# SufE family protein: a study guide to binder substitutions

The target is a SufE family protein from a Flavobacteriales bacterium.

Target sequence: MTANKTIAQAQQEVVDEFALFSDWQDRYEHLIELGKDLPLIAPEKKTEENIVRGCQSRVWLNAEQKNGLVHFTADSDAMITKGLIALLVRVLNDRTPQEILETPLTFIDTIGLREHLSPNRSNGLSAMMDQMKRYALAYSGGGGGPPPPRPPPPPPAPPPPPPPQS

Starting binder sequence: PPPESPAEARRERERFLEAMIRRAYERLLEVMKRRRRNGGSRRTRAEIEQVIQQIDELEDAYAREVFDADQ

Backbone model:
């Protein structure tokens, strides 16, 4: 139904959408609004195993493979983080593992938000992206057969704490 | 009442930070609503920036409590 759009095209749509806002606070508000559209993780899947490590707030992320496509659901109690994962899910949802792994996610750097994210929030965004790619990697290994049940391994250790800065 | 153990002290700090974060998000939503009504006045723009920075700082502190406690 909506599967004709590539990840590259989905990224460009996000870029075009955020370009409608002339200042970063409007973009931040739009981010929070996008969080309301997030495909929500089922309550029984809000488990410790599904928490993304490396984020400054709690975010749950679940993935399934359905008809060869990776379907993500997520939630967060923190509205900024919920908006960030909603952007990632919007771009990556219902794609093949191969497309997810092959396509760089450059839109994050072009929508005018990253320069207004704290270092830890920017690291948390990278951790969410890495986790989604780890799901895709796990599913790509089983391209000829059914995937094993998969909580992904815990994410790598978080980046070093940010230094004091101005 | 004072916490009985280091683990309990961490959980109390976690709960305190969760409450502060919840209040900060409530304030953010309130100021953003005012911004929509006011057409983005300089005062509401400054307040939004301050609240976002406060949220970032609170969530950084929260992550230190949660991730350190879970290690």
């Amino acid at each position: 139904m909506t599967a004709n759009k590539t990840i590259a095209q989905a990224q460009q749509e996000v870029v075009d959408e955020f370009a409608l806002f002339s200042d970063w606070q409007d973009r931040y508000e739009h981010l929070i609004e996008l969080g309301k559209d997030l495909p929500l993780i089922a309550p029984e899947k809000k488990t410790e195993e599904n928490i993304v490590r490396g984020c400054q707030s709690r975010v749950w992320l679940n993935a399934e493979q359905k008809n060869g496509l990776v379907h993500f659901t997520a939630d967060s109690d923190a509205m900024i983080t919920k908006g960030l994962i909603a952007l990632l899910v919007r771009v990556l949802n219902d794609r093949t593992p191969q497309e997810i792994l092959e396509t760089p996610l450059t839109f994050i750097d072009t929508i005018g938000l990253r320069e207004h994210l704290s270092p830890n929030r920017s690291n948390g965004l990278s951790a969410m992206m890495d986790q989604m790619k780890r799901y895709a990697l796990a599913y790509s290994g089983g391209g000829g057969g059914p995937p094993p049940p998969r909580p992904p391994p815990p994410p790598p250790a978080p980046p070093p704490p940010p230094p004091p800065q101005s | 009442p004072p916490p009985e153990s280091p683990a309990e002290a961490r959980r109390e700090r976690e709960r305190f930070l969760e409450a502060m974060i919840r209040r900060a998000y409530e304030r953010l939503l309130e100021v953003m609503k005012r911004r929509r009504r006011n057409g983005g006045s300089r005062r509401t723009r400054a307040e939004i920036e301050q609240v976002i920075q406060q949220i970032d700082e609170l969530e950084d502190a929260y992550a230190r409590e949660v991730f350190d406690a879970d290690q």

Nothing here was measured at the bench: every structure and every effect on binding described below is a computed prediction.

## M32N

Residue 32 lies in the binder's first helix. Does M32N strengthen how the binder holds onto the target?

Result: Yes, it is predicted to strengthen binding, by a plain margin, and M32N is carried forward. In the starting design, Met32 rests against the target's Glu29 and Ile32. Asn32 instead hydrogen-bonds to the target's Asp26 and Glu29 and packs against its Gln25. A likely reason is that a polar side chain suits these polar neighbours better than an oily one. The pose also shifts, and binder Arg45 loses its salt bridge with the target's Asp23, so the gain is not purely local.

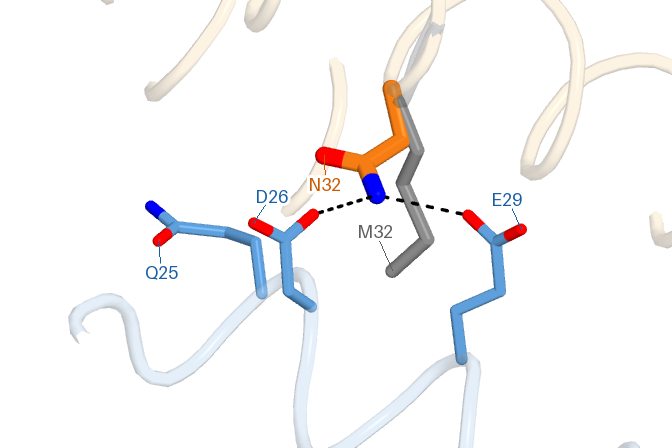
Close-up of M32N, old side chain gray and new one orange, with the target's Gln25, Asp26 and Glu29 in blue. Only one of the repeated predictions is pictured each time, with dashes for its possible hydrogen bonds; a bond that most other predictions lack is treated as absent in the text.

## R35V, D60L, V66H

Residue 35 is in the binder's first helix; 60 and 66 are in its second. Quick sanity check on R35V, D60L and V66H together: gain, loss, or wash?

Result: Loss, and a large one by prediction; the running best stands. There, Arg35 forms salt bridges with the target's Asp23 and Asp26, Asp60 pairs with its Arg121 and hydrogen-bonds to its Asn120, and Val66 packs on its Arg58. The candidate has no reliable predicted placement, so its new contacts are unknown. Valine and leucine carry no charge, which probably costs those salt bridges, but the three effects cannot be separated.

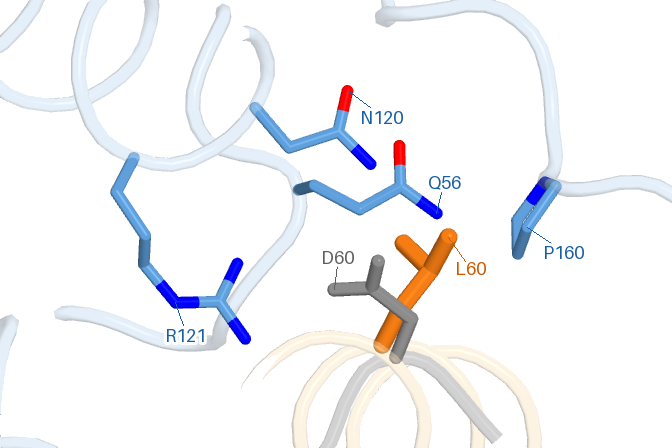
Close-up of D60L, laid onto the earlier design's pose, with the target's Gln56, Asn120, Arg121 and Pro160.

## D56R, Y62M, R64K

All three positions are in the binder's second helix. Should D56R, Y62M and R64K, taken together, be considered a gain-of-binding variant?

Result: No, the trio is predicted to lose binding heavily, and it is set aside. In the running best, Asp56 forms a salt bridge with the target's Arg121 and a hydrogen bond with its Ser118. Tyr62 packs on the target's Asp77, and Arg64 on its Pro159 and Pro160. D56R would put a positive charge near Arg121, where repulsion is a plausible problem. The model settles on no trustworthy pose, though, and the blame cannot be divided.

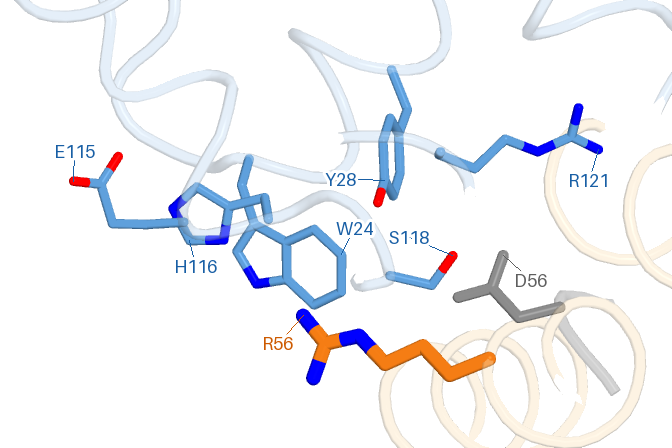
Close-up of D56R with the target's Trp24, Tyr28, Glu115, His116, Ser118 and Arg121.

## F67N

Residue 67 sits in the binder's second helix. Say whether F67N hurts or helps the binder's binding to the target.

Result: Hurts, by a wide predicted margin; Phe67 is retained. Phe67 packs on the target's Ile51 and Arg58, whereas Asn67 keeps no lasting contact with the target. The smaller, polar side chain probably cannot replace the aromatic ring's packing. Elsewhere, binder Asn32 and Arg35 lose their packing on the target's Gln25, and Arg35 also loses its packing on Asp23. Binder Ala63 gains packing on Gln56.

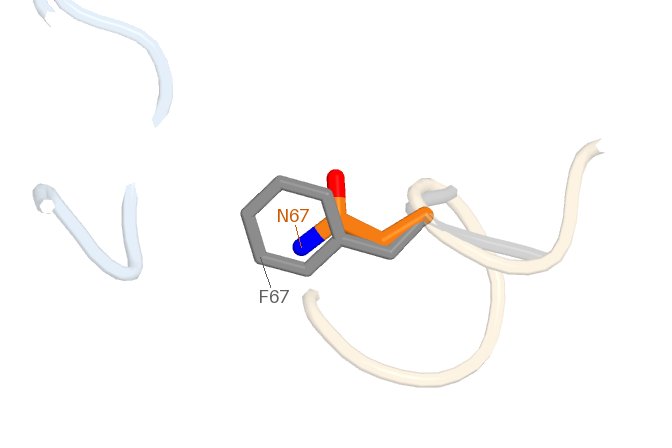
Close-up of F67N, with the old binder laid onto the new pose and no target residue close enough to be drawn.

## R35V, Y62K, V66I

This candidate changes residue 35 in the first helix and residues 62 and 66 in the second. Does the combination of R35V, Y62K and V66I favour binding or disfavour it?

Result: It is predicted to disfavour binding strongly, and none of the three is kept. Before the change, Arg35 bridges to the target's Asp23 and Asp26, Tyr62 packs on its Asp77, and Val66 on its Arg58. What replaces these contacts is unclear, because the predicted pose is not dependable. Losing Arg35's positive charge beside two acids may well contribute, but no single substitution is isolated.

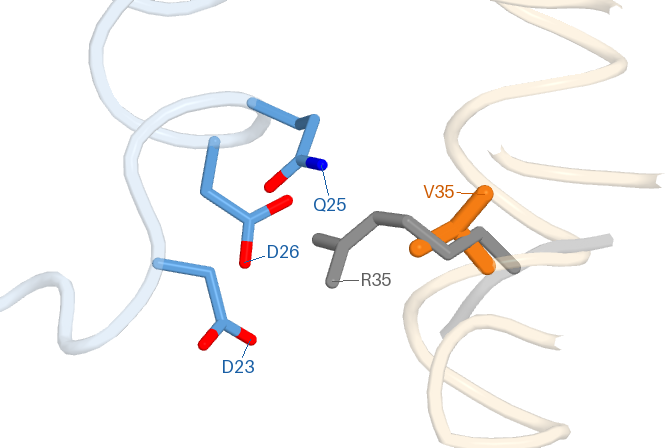
Close-up of R35V, laid onto the earlier design's pose, with the target's Asp23, Gln25 and Asp26.

## R45L, E59A, F67L

Three second-helix positions change here. Assume R45L, E59A and F67L were introduced. Is binding to the target predicted to drop?

Result: Yes, it is predicted to drop sharply, and the running best is unchanged. In it, Arg45 only grazes the target's Gln25. Glu59 does more: it forms a salt bridge with Arg121, hydrogen-bonds to the backbone of Met79 and packs on Ala78. Phe67 packs on Ile51 and Arg58. Alanine cannot form Glu59's salt bridge, a possible cause, but the variant's pose is too uncertain to read and the share of each substitution is unknown.

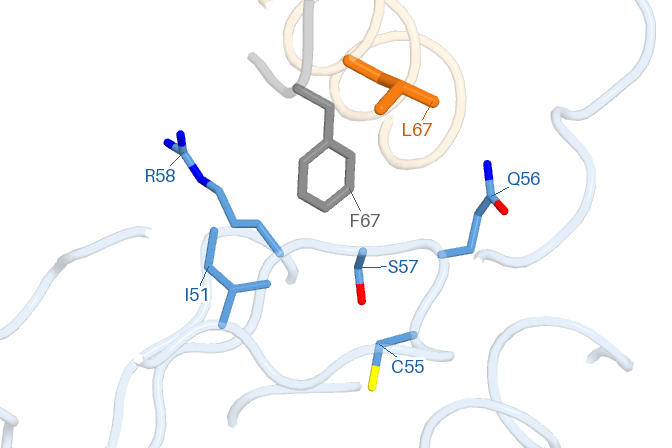
Close-up of F67L, laid onto the earlier design's pose, with the target's Ile51, Cys55, Gln56, Ser57 and Arg58.

## D56F

Residue 56 is in the binder's second helix. Does D56F strengthen how the binder holds onto the target?

Result: No, binding is predicted to get much weaker, so Asp56 remains. Asp56 pairs with the target's Arg121 through a salt bridge, hydrogen-bonds to Ser118, and contributes a further hydrogen bond to Arg121 from its own backbone. Phenylalanine has no charge to offer Arg121, which probably explains at least part of the loss. The new contacts cannot be read with confidence.

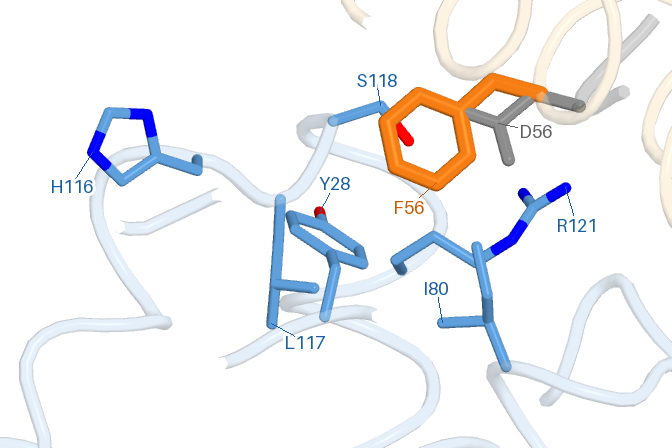
Close-up of D56F with the target's Tyr28, Ile80, His116, Leu117, Ser118 and Arg121.

## L28G, E59Q, A63W

Residue 28 is in the binder's first helix; 59 and 63 are in its second. Quick sanity check on L28G, E59Q and A63W together: gain, loss, or wash?

Result: Loss, again large by prediction, and the candidate is dropped. In the running best, Leu28 packs on the target's Tyr28, Glu59 bridges to its Arg121, and Ala63 makes only passing contact with Gln56 and Ser57. Glycine has no side chain to pack, and glutamine has no charge for a salt bridge. Either could matter, as could tryptophan's bulk; without a firm pose, the trial cannot choose among them.

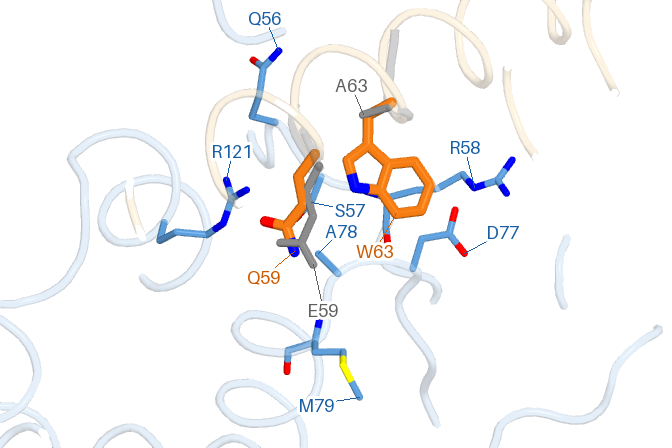
Close-up of A63W and E59Q, laid onto the earlier design's pose, with the target's Gln56, Ser57, Arg58, Asp77, Ala78, Met79 and Arg121.

## G40N, R45N, D70Q

Residue 40 is in the binder's loop, while 45 and 70 are in its second helix. Should G40N, R45N and D70Q, taken together, be considered a gain-of-binding variant?

Result: Yes, the set is predicted to gain binding plainly, and all three substitutions join M32N in the running best. The clearest new contact is Asn45's hydrogen bond to the target's Gln25, which Arg45 merely brushed. Asn40 now lightly touches Asp23 and Gln25, and Gln70 lightly touches Glu48 and Ile51; neither position had a steady contact before. Polar side chains plausibly suit these polar surroundings, but the credit is shared.

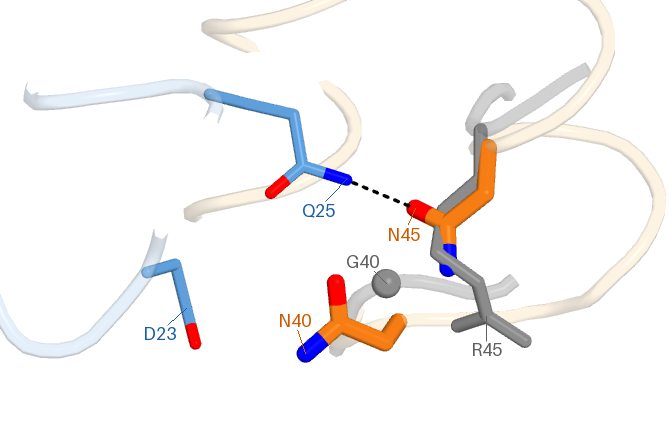
Close-up of R45N and G40N with the target's Asp23 and Gln25.

## N32F

This candidate returns to position 32 in the first helix, now asparagine. Say whether N32F hurts or helps the binder's binding to the target.

Result: Hurts, with a large predicted loss; Asn32 stays. Phe32 still packs on the target's Glu29, but the hydrogen bonds to Asp26 and Glu29 and the packing on Gln25 are gone. A phenyl ring offers no side-chain hydrogen bond of that kind, which probably matters. The pose shifts too: binder Leu28 loses the target's Tyr28, while binder Tyr25 gains a hydrogen bond to Arg121 that does not make up the difference.

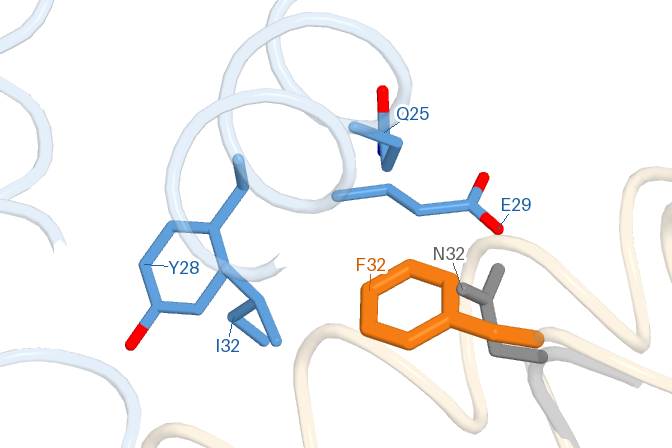
Close-up of N32F, with the old binder laid onto the new pose, and the target's Gln25, Tyr28, Glu29 and Ile32.

## Y25I

Residue 25 is in the binder's first helix. Does Y25I favour binding or disfavour it?

Result: Neither, it seems: predicted binding is about the same, and the running best keeps Tyr25. Tyr25 packs on the target's Ile32 and Met79, while Ile25 keeps only the Met79 contact. Both side chains can pack against methionine, which may be why the exchange costs so little.

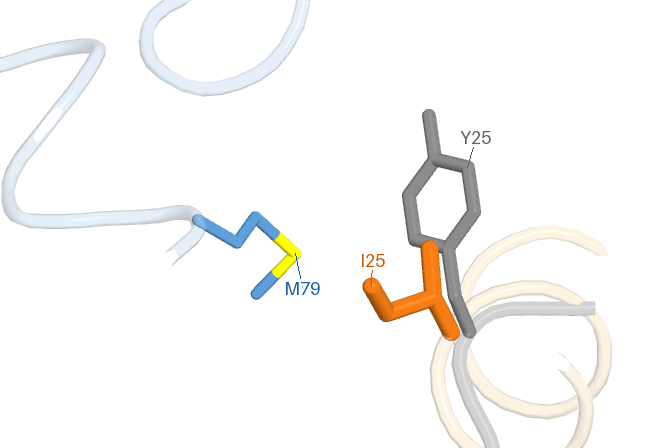
Close-up of Y25I, with the old binder laid onto the new pose, and the target's Met79.

## I48V, I55V, D60E

All three residues are in the binder's second helix. Assume I48V, I55V and D60E were introduced. Is binding to the target predicted to drop?

Result: Yes, it is predicted to drop a long way, and the trio is not kept. Val48 packs on the target's Gln25 just as Ile48 did. Val55, however, loses Ile55's packing on Met79, and Glu60 loses Asp60's salt bridge with Arg121 and hydrogen bond to Asn120. Glutamate keeps the negative charge but is longer, so size may matter at position 60. Binder Glu49 also leaves the target's Trp24, and the causes remain entangled.

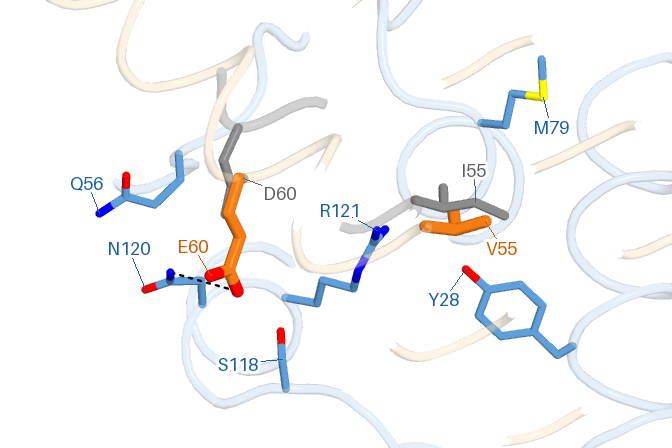
Close-up of D60E and I55V with the target's Tyr28, Gln56, Met79, Ser118, Asn120 and Arg121.

## N32E, N40H, A63N

These positions are in the first helix, the loop and the second helix, respectively. Does the combination of N32E, N40H and A63N strengthen how the binder holds onto the target?

Result: No, binding is predicted to get far weaker, and the running best holds its place. Asn32 hydrogen-bonds to the target's Asp26 and Glu29, whereas Asn40 and Ala63 have only slight contacts. Glutamate would add a negative charge beside those two acids, so repulsion is a reasonable suspicion. With no dependable pose and three simultaneous changes, it remains a suspicion.

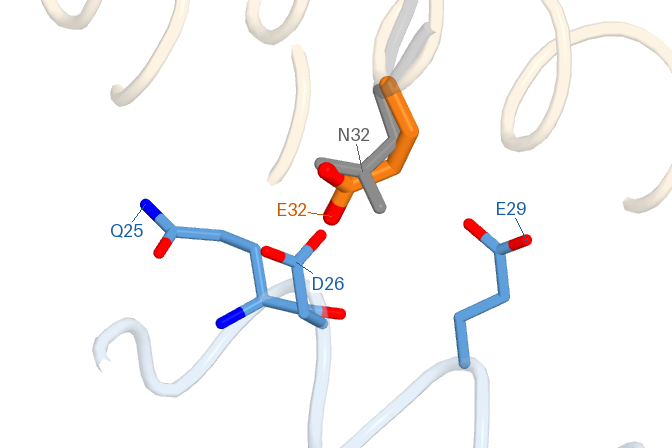
Close-up of N32E, laid onto the earlier design's pose, with the target's Gln25, Asp26 and Glu29.

## L28Y

Residue 28 is in the binder's first helix. Quick sanity check on L28Y: gain, loss, or wash?

Result: Loss, large by prediction, with Leu28 left in place. Leu28 packs on the target's Tyr28. Tyrosine is bulkier and carries a polar hydroxyl, so it may be harder to accommodate there. The contacts cannot confirm this, since the variant's placement is unreliable.

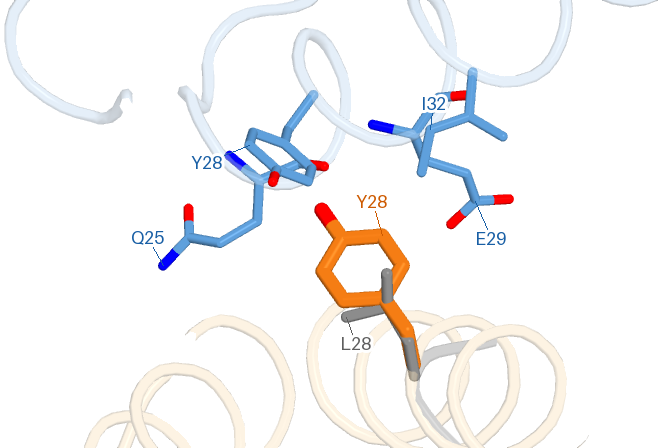
Close-up of L28Y, laid onto the earlier design's pose, with the target's Gln25, Tyr28, Glu29 and Ile32.

## N32R

Position 32 in the first helix is tested with a positive charge. Should N32R be considered a gain-of-binding variant?

Result: No, it is predicted to lose binding by a wide margin, and Asn32 is kept. The result is instructive because the target's Asp26 and Glu29, both hydrogen-bonded to Asn32, are acidic, so an arginine might seem welcome. Opposite charge alone evidently does not secure a good prediction. Arginine's greater size may be the difficulty, but no trustworthy pose shows what happens.

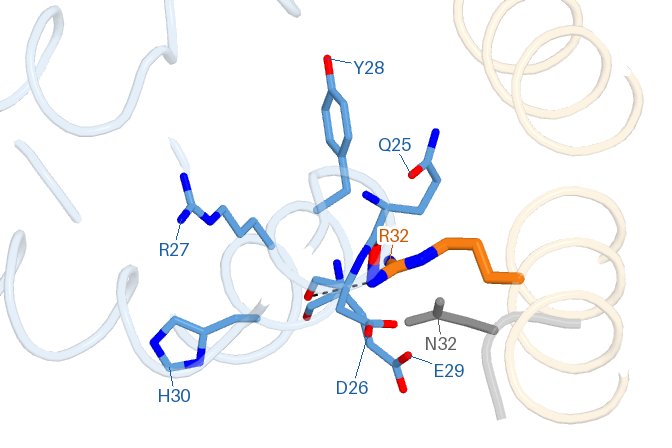
Close-up of N32R with the target's Gln25, Asp26, Arg27, Tyr28, Glu29 and His30.

## R36H, I55F, R64Q

Residue 36 is in the binder's first helix; 55 and 64 are in its second. Say whether R36H, I55F and R64Q together hurt or help the binder's binding to the target.

Result: They hurt, by a plain predicted margin, and are not adopted. His36 keeps a hydrogen bond to the target's Asp26 but loses Arg36's salt bridges with Asp26 and Glu29. Phe55 extends its packing from Met79 to Tyr28 and Ile32, while Gln64 gives up Arg64's contact with Pro162. Histidine is less reliably charged than arginine, a likely weakness beside acids, though the trial does not isolate it.

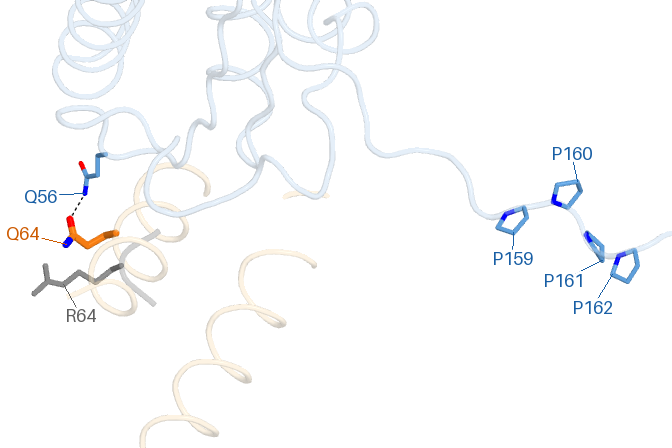
Close-up of R64Q with the target's Gln56, Pro159, Pro160, Pro161 and Pro162.

## F16W

Residue 16 is in the binder's first helix. Does F16W favour binding or disfavour it?

Result: Neither, it seems: the prediction is about level, and Phe16 stays. Neither aromatic side chain has a steady contact with the target, which fits the lack of any clear effect.

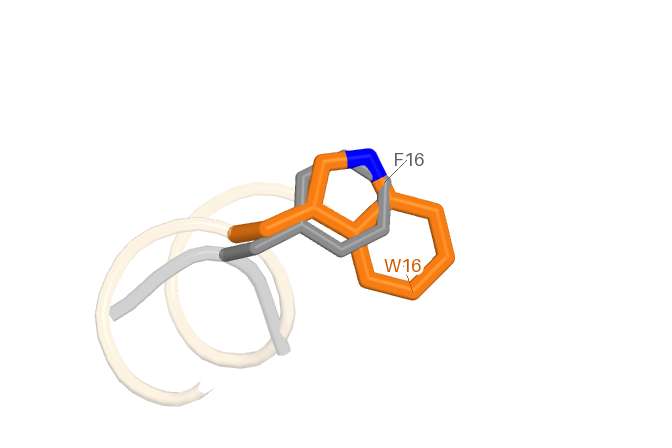
Close-up of F16W, with no target residue close enough to be drawn.

## R36H, E59V, R64F

Residue 36 is in the first helix; 59 and 64 are in the second. Assume R36H, E59V and R64F were introduced. Is binding to the target predicted to drop?

Result: Yes, it is predicted to drop severely, and the running best is untouched. Arg36 bridges to the target's Asp26 and Glu29, Glu59 to its Arg121, and Arg64 packs on Pro162. Valine cannot carry Glu59's charge, so that salt bridge is probably lost. The pose is not clear enough to check, and the three effects stay mixed.

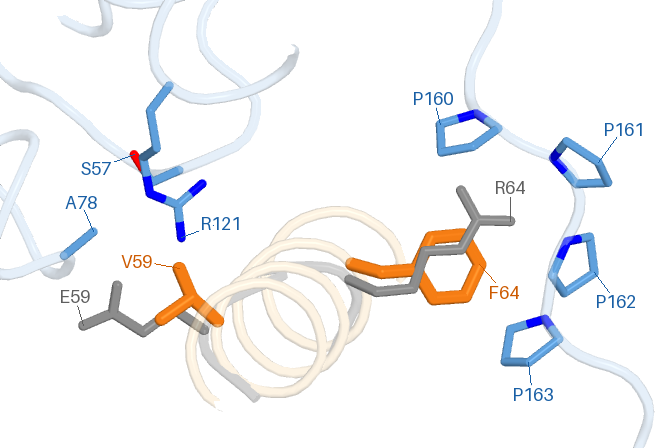
Close-up of E59V and R64F, laid onto the earlier design's pose, with the target's Ser57, Ala78, Arg121, Pro160, Pro161, Pro162 and Pro163.

## The overall best

The best design overall combines M32N, G40N, R45N and D70Q, and is predicted to bind far better than the starting design.

Final binder sequence: PPPESPAEARRERERFLEAMIRRAYERLLEVNKRRRRNGNSRRTNAEIEQVIQQIDELEDAYAREVFDAQQ

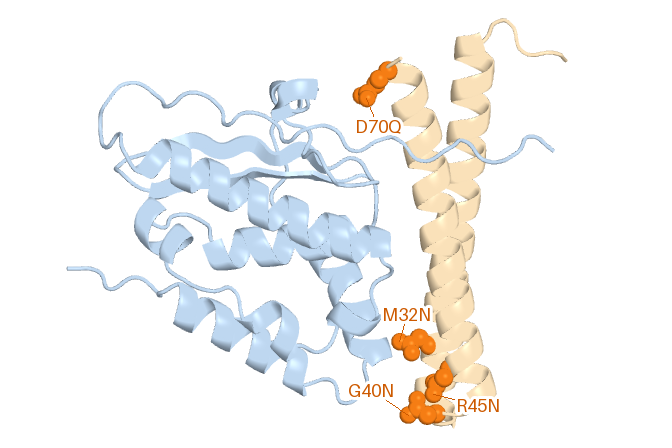
The whole final complex, target pale blue and binder pale orange, with the side chains that differ from the start as orange spheres.

## What this target wants from a binder

The predictions favour a first helix that meets the target's acidic patch with matching polarity. At binder position 32, asparagine does better than methionine, phenylalanine or arginine, each compared singly; glutamate also fares badly, but in company. Arginines at 35 and 36 face Asp23, Asp26 and Glu29, and every candidate replacing either one loses, always alongside other changes. Leucine at 28 is favoured over tyrosine against the target's Tyr28. Position 25 accepts tyrosine or isoleucine.

On the second helix, the predictions favour acids facing the target's Arg121. Aspartate at 56 is the best supported, since phenylalanine alone costs a great deal. Glu59 and Asp60 make similar contacts, but their replacements are tested only in groups. Asparagine at 45 offers Gln25 a hydrogen bond, within a winning set of three. Phenylalanine at 67 is clearly preferred to asparagine, although its packing is not among the final model's listed contacts.

The things to avoid are uncharged side chains where a salt bridge already exists, and the assumption that an opposite charge always helps, which N32R argues against. Positions 62, 63, 64 and 66 remain open, because no trial changes any of them alone.